Researcher: The binder covers a proline-rich loop, a helix bearing methionines and glutamates, and a neighbouring leucine-proline patch on a DGPFAETKE domain-containing protein from Anaeromyxobacter.

The target sequence is MKYLTFMRSSESYRAAPPPQALMEAMGQFIERSFKDGVLADTGGLLPSKDGFRVRLANGKLAVTDGPFSEAKEVIGGWAVIKTATRAEALRVATEFMELHRKHWPGFEGECEVRPIEEYEPAP

The starting minibinder is SSSSSDADYYWAFFLFYLFAKAMVRDGGDKMKKEILKLLREMYKLMQEGKLTEKQLKEYLKKLEKILKKNLPKFDKKKFRRKAKILLKYFRKR

Modeller: All structures and binding effects here are computed predictions, not experimental observations. Mutations always refer to the binder, and three-letter residues belong to the target unless marked as the binder's.

Researcher: Take A7G, F14I, A22L and R25G. Position 7 touches Arg14, 14 rests on Pro18 and Met23, 22 grazes Phe34, and 25 meets Glu31 and Phe34.

Modeller: This mutant is predicted to bind far worse than the start, which remains the baseline. The binder shifts, and none of the new residues holds a firm contact. Stripping side chains from its first helix and the following loop probably removes support.

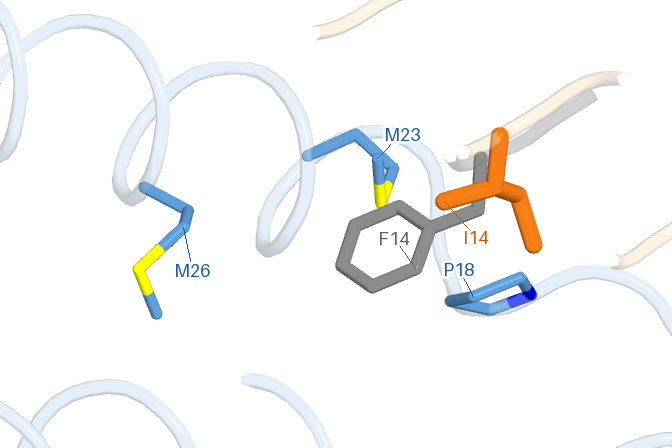
F14I beside Pro18, Met23 and Met26, with the old side chain gray, the new one orange and target residues blue. Here and below, any dashes link polar atoms that lie close in one sampled model; a bond that most other predictions lack is treated as absent in the text.

Researcher: What about D8V, W11R, F13L and K32N? Positions 8 and 32 form salt bridges with Lys49 and Glu31, and 13 touches Met23. The tryptophan contacts Arg14, Leu46, Pro47 and Gly76 and hydrogen-bonds to the Leu45 backbone.

Modeller: They are predicted to be severely damaging. No reliable binding arrangement emerges. Both bridging charges are removed, and arginine near Arg14 is plausibly a poor substitute for a broad ring.

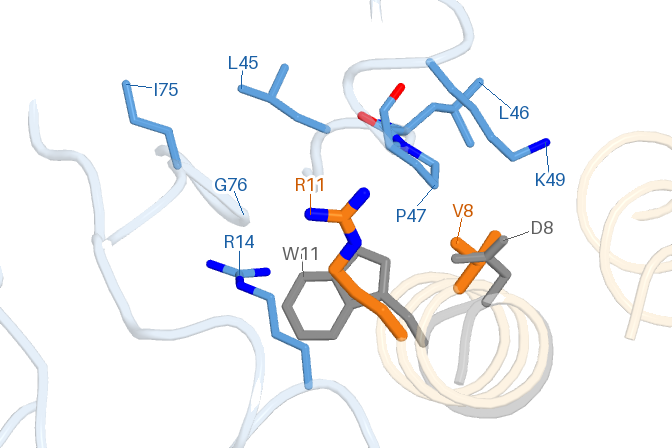
W11R and D8V near Arg14, Leu46, Pro47 and Lys49.

Researcher: And Y10Q, Y17E, L18H and K21R? Position 10 covers Ala15 to Pro17, 17 touches Met23 and Glu24, 18 meets Met26 and Ile30, and 21 pairs with Glu31.

Modeller: The mutant is far inferior by the score and cannot be placed confidently. Polar groups probably suit these greasy surfaces badly, and the new glutamate may repel Glu24.

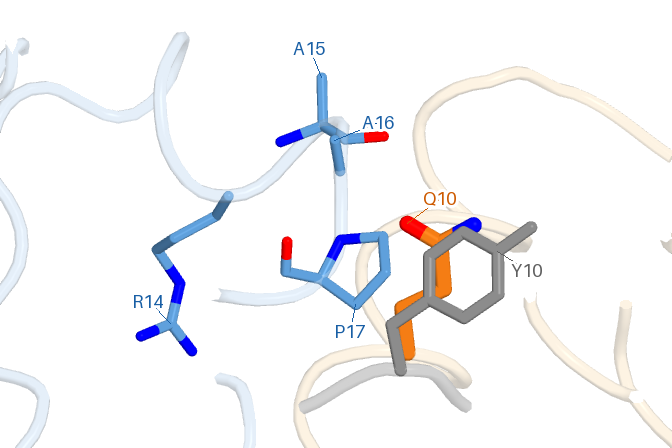
Y10Q beside Ala15, Ala16 and Pro17.

Researcher: Consider Y17W, Y43F, I85V and Y89H. Position 17 lies on Met23 and Glu24. In the second helix, 43 hydrogen-bonds to the Pro18 and Gln20 backbones. In the fourth, 85 touches Leu46 and 89 bonds to Asp50.

Modeller: That gives a poorer predicted binder. It shifts, with tryptophan on Gly27, phenylalanine on Met23 and Glu24, and 85 and 89 disengaged. The missing tyrosine hydroxyls may have helped fix its orientation.

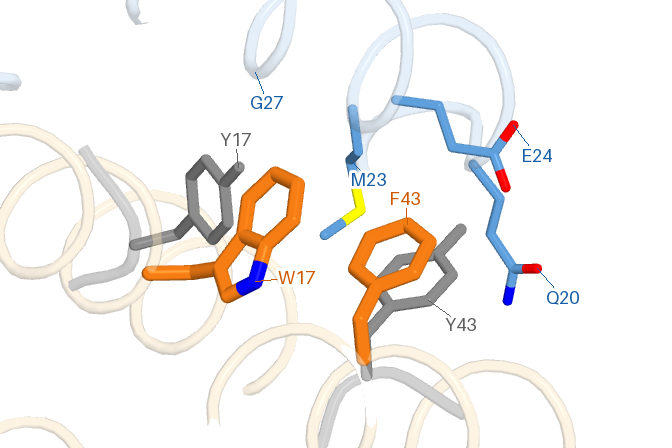
Y43F and Y17W near Met23, Glu24 and Gly27, with the old binder overlaid on the new pose.

Researcher: How do L18M, K21F, A22I and R25Q fare? The originals face the target helix: 18 at Met26 and Ile30, 21 at Gly27 and Glu31, and 22 and 25 by Phe34.

Modeller: The mutant is predicted to bind worse. Methionine reaches Met23, phenylalanine Gln28 and isoleucine Ile30, while glutamine touches Glu31. This packing apparently fails to repay the lost salt bridge from 21.

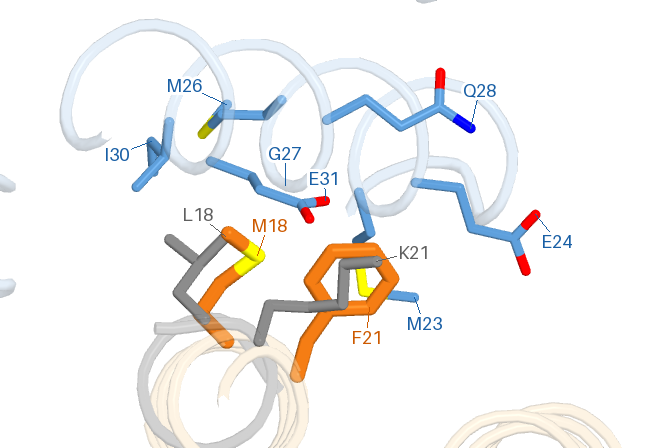
L18M and K21F near Met23, Met26, Gly27 and Glu31.

Researcher: What of F13H, F14Y, L15I and Y17L? The three rings surround Met23, and the leucine sits against Gly44 and Leu46.

Modeller: By the score, this is far inferior. Positions 14 and 15 keep their partners, but 13 lets go, 17 loses Glu24, and binder Lys21 loses its salt bridge. Thinner aromatic cover around Met23 is a likely contributor.

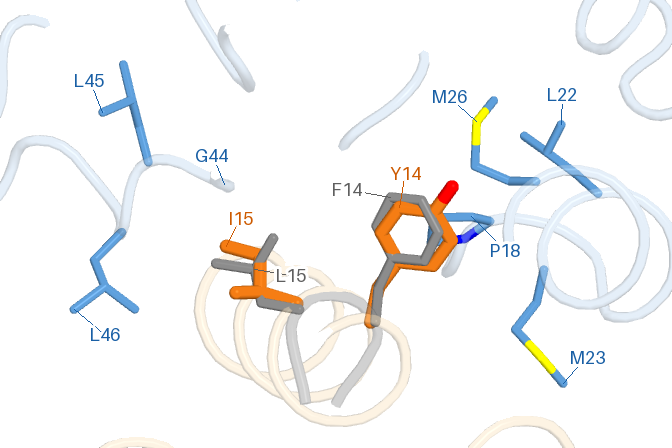
F14Y and L15I near Pro18, Met23, Gly44 and Leu46.

Researcher: Now Y10F, L15N, Y17F and K92E. Position 10 covers Ala15 to Pro17, 15 meets Gly44 and Leu46, 17 meets Met23 and Glu24, and 92 brushes Asp50.

Modeller: The set is predicted to be damaging. Position 10 holds and glutamate pairs with Lys49, but 15 loses Leu46, 17 loses Glu24, and binder Trp11 loses its backbone bond. Asparagine may be too polar for the Leu46 patch.

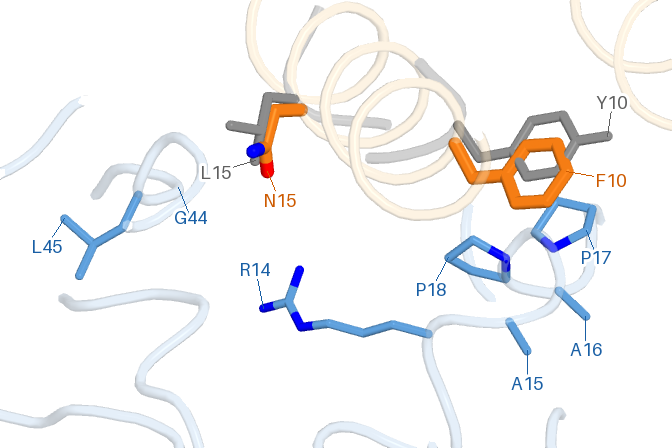
Y10F and L15N near Ala15, Pro17 and Gly44.

Researcher: And W11L, F13M, Y17R and M46E? The tryptophan spans Arg14 and Leu46, 13 and 17 touch Met23, and 46 touches Pro17.

Modeller: This is a much poorer predicted binder, with no dependable placement. Removing three rings and putting charges by nonpolar residues probably dismantles the hydrophobic centre.

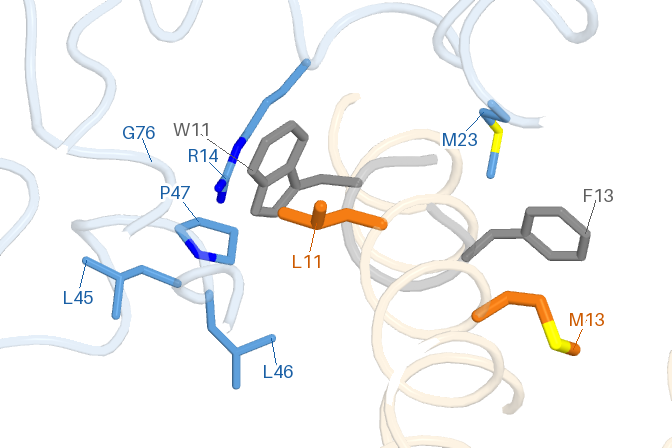
W11L and F13M near Arg14, Met23 and Leu46.

Researcher: What about Y17F, L18M, Y43L and Y89D? Their original partners include Met23, Ile30, the Pro18 backbone and Asp50, respectively.

Modeller: The mutant is predicted to bind far worse. Its contacts are uncertain, but leucine cannot supply tyrosine's hydrogen bonds, and aspartate may repel Asp50.

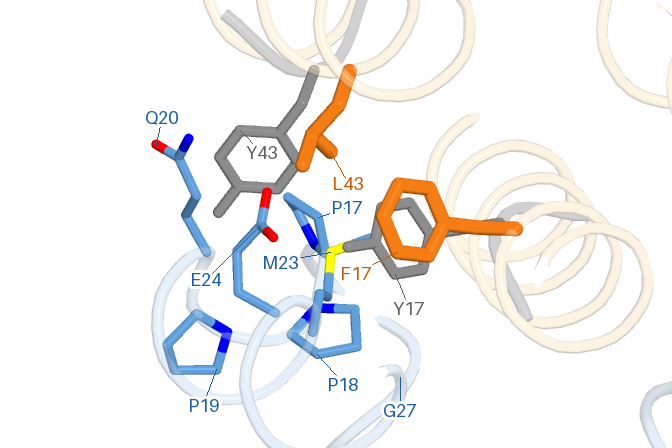
Y43L and Y17F near Pro18, Gln20, Met23 and Glu24.

Researcher: Take F13L, R25Q, Y43W and Q47M. Position 13 touches Met23, 25 meets Glu31 and Phe34, 43 fits among Pro17, Gln20 and Met23, and 47 skims Pro17.

Modeller: Together they are predicted to be highly damaging. No trustworthy complex results. Tryptophan may be too bulky at 43, while leucine offers Met23 less surface.

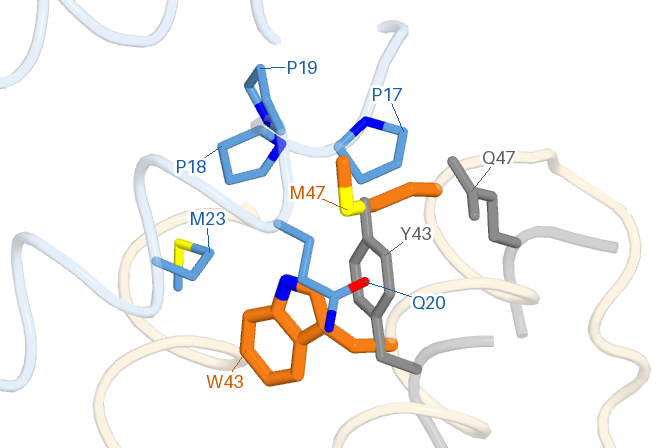
Y43W and Q47M near Pro17, Gln20 and Met23.

Researcher: And Y10Q, R25H, Y43A and Y89Q? The tyrosines at 10 and 43 contact the proline-rich loop, 25 meets Glu31 and Phe34, and 89 meets Pro47 and Asp50.

Modeller: That mutant is far inferior by the score. The binder moves: 10 keeps only Pro17, 25 only Phe34, 43 scarcely reaches Met23, and 89 detaches. Losing three large rings probably loosens several anchors.

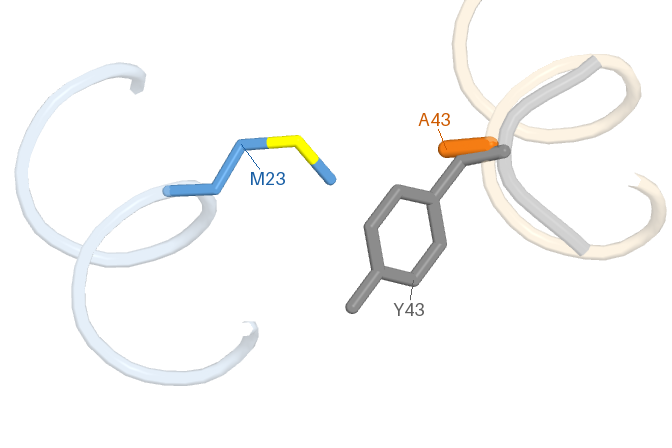
Y43A beside Met23, with the old binder overlaid on the new pose.

Researcher: Consider A7V, F14Y, K21R and K76E. Position 7 touches Arg14, 14 rests on Pro18 and Met23, 21 meets Gly27 and Glu31, and 76 has no stable partner.

Modeller: This mutant is predicted to bind better and becomes the baseline. Valine covers Ala15 to Pro17, tyrosine keeps both partners, and arginine adds Gln28 while retaining the Glu31 bridge. Position 76 stays clear. Binder Trp11 gains Tyr13, Pro17 and a bond to the Ala16 backbone. A closer fit to the loop may explain the gain, though binder Tyr10 loses contacts there and no mutation is isolated.

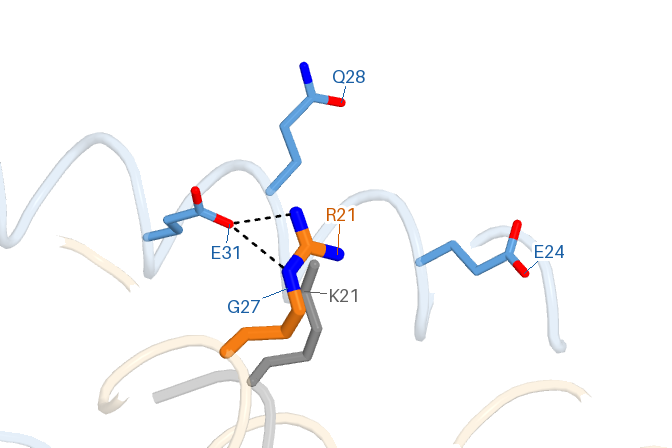
K21R beside Gly27, Gln28 and Glu31.

Researcher: On that baseline, what do F13Y, L18P, A22L and Y89F do? Position 13 touches Met23, 18 meets Met26 and Ile30, 22 meets Phe34, and 89 bonds to Asp50.

Modeller: They yield a much poorer predicted binder, whose position is unresolved. Proline probably disrupts the first helix, and phenylalanine lacks the hydroxyl for Asp50.

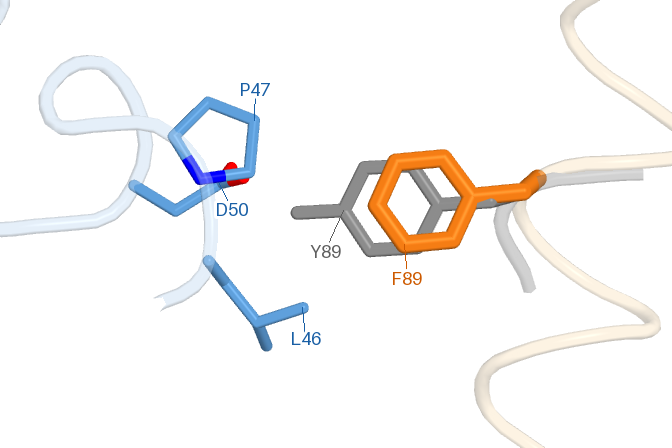
Y89F near Leu46, Pro47 and Asp50, with the mutant overlaid on the baseline's pose.

Researcher: What of Y9F, Y17F, A22G and R25H? Position 9 has no lasting target contact, 17 lies on Met23 and Glu24, and 22 and 25 touch Phe34.

Modeller: The mutant is superior by the score, so all four mutations join the baseline. Position 9 stays clear, 17 keeps its partners, and glycine only brushes the target. Histidine contacts Glu31, Phe34 and Lys35, and binder Gln47 gains a hydrogen bond to Gln20. The histidine's wider contact may help, although R25H also appears in an inferior mutant, so context seems to matter.

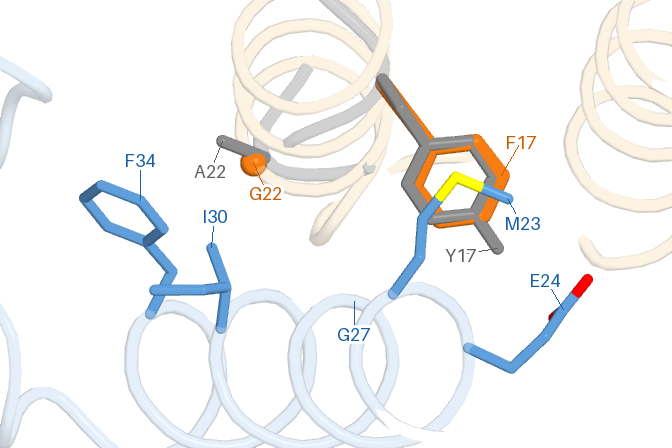
Y17F and A22G near Met23, Glu24, Ile30 and Phe34.

Researcher: And V7A, Y14F, Y43S and Q47K? Position 7 touches Ala16 and Pro17, 14 meets Pro18 and Met23, 43 meets Gln20 and Met23, and 47 bonds to Gln20.

Modeller: These are predicted to be strongly damaging. Position 14 keeps its partners, and serine and lysine both bond to Gln20. However, alanine touches only Ala15, 43 loses Met23, and binder Trp11 loses its Ala16 bond. Polar contacts apparently cannot replace that fit.

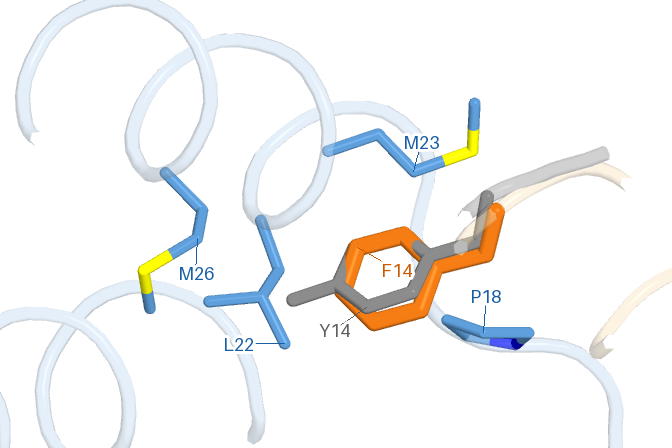
Y14F beside Pro18, Leu22, Met23 and Met26.

Researcher: How about R21Q, H25F, Y43F and Q47M? Position 21 pairs with Glu31, 25 meets Glu31, Phe34 and Lys35, 43 meets Gln20 and Met23, and 47 bonds to Gln20.

Modeller: The mutant is predicted to bind far worse. Both phenylalanines preserve the packing, but the salt bridge from 21 and the hydrogen bond from 47 vanish, suggesting that these polar links matter.

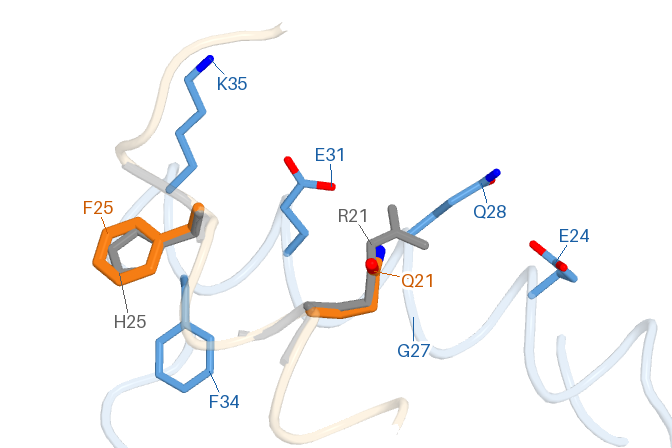
H25F and R21Q near Gly27, Glu31, Phe34 and Lys35.

Researcher: Take Y14H, R21F, K32P and Y43Q. Both tyrosines touch Met23, and both basic residues pair with Glu31.

Modeller: By the score, this is far inferior. Histidine keeps Pro18 and Met23, but phenylalanine on Gly27 and proline on Glu31 form no salt bridges. Position 43 and binder Phe17 lose Met23. Lost charge pairing and thinner packing probably combine.

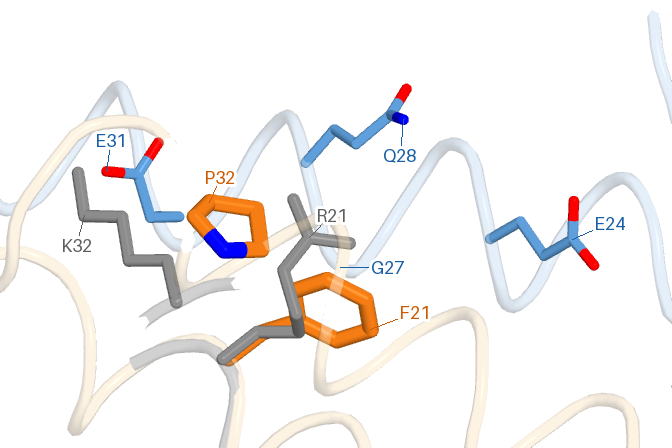
R21F and K32P near Gly27, Gln28 and Glu31.

Researcher: Which design comes out best overall?

Modeller: The best predicted binder carries A7V, F14Y, K21R and K76E, plus Y9F, Y17F, A22G and R25H.

Its sequence is SSSSSDVDFYWAFYLFFLFARGMVHDGGDKMKKEILKLLREMYKLMQEGKLTEKQLKEYLKKLEKILKKNLPKFDEKKFRRKAKILLKYFRKR

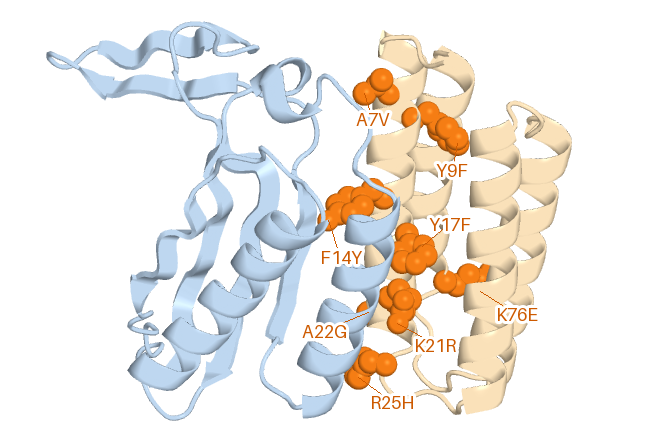
The final complex, with the target pale blue, the binder pale orange and side chains that differ from the start as orange spheres.

Researcher: What does this target want from a binder?

Modeller: The mutations come in groups, so individual preferences are inferences. The predictions favor a hydrophobic helix face: valine at 7 and tryptophan at 11 against the proline-rich loop, aromatic rings at 13, 14 and 17 around Met23, and leucines at 15 by Gly44 and at 18 by Met26 and Ile30.

Around that core they favor positive charges at 21 and 32 for Glu31 and at 40 for Glu24, and they accommodate histidine at 25 by Phe34. They also favor tyrosine at 43 on Gln20 and Met23, glutamine at 47 bonding to Gln20, and tyrosine at 89 bonding to Asp50. Every mutant replacing 11, 13, 18, 43 or 89 is a poorer predicted binder. The predictions argue against shrinking those anchors, putting charges into the hydrophobic face, neutralising Glu31's partners, or placing proline in the contacting helices.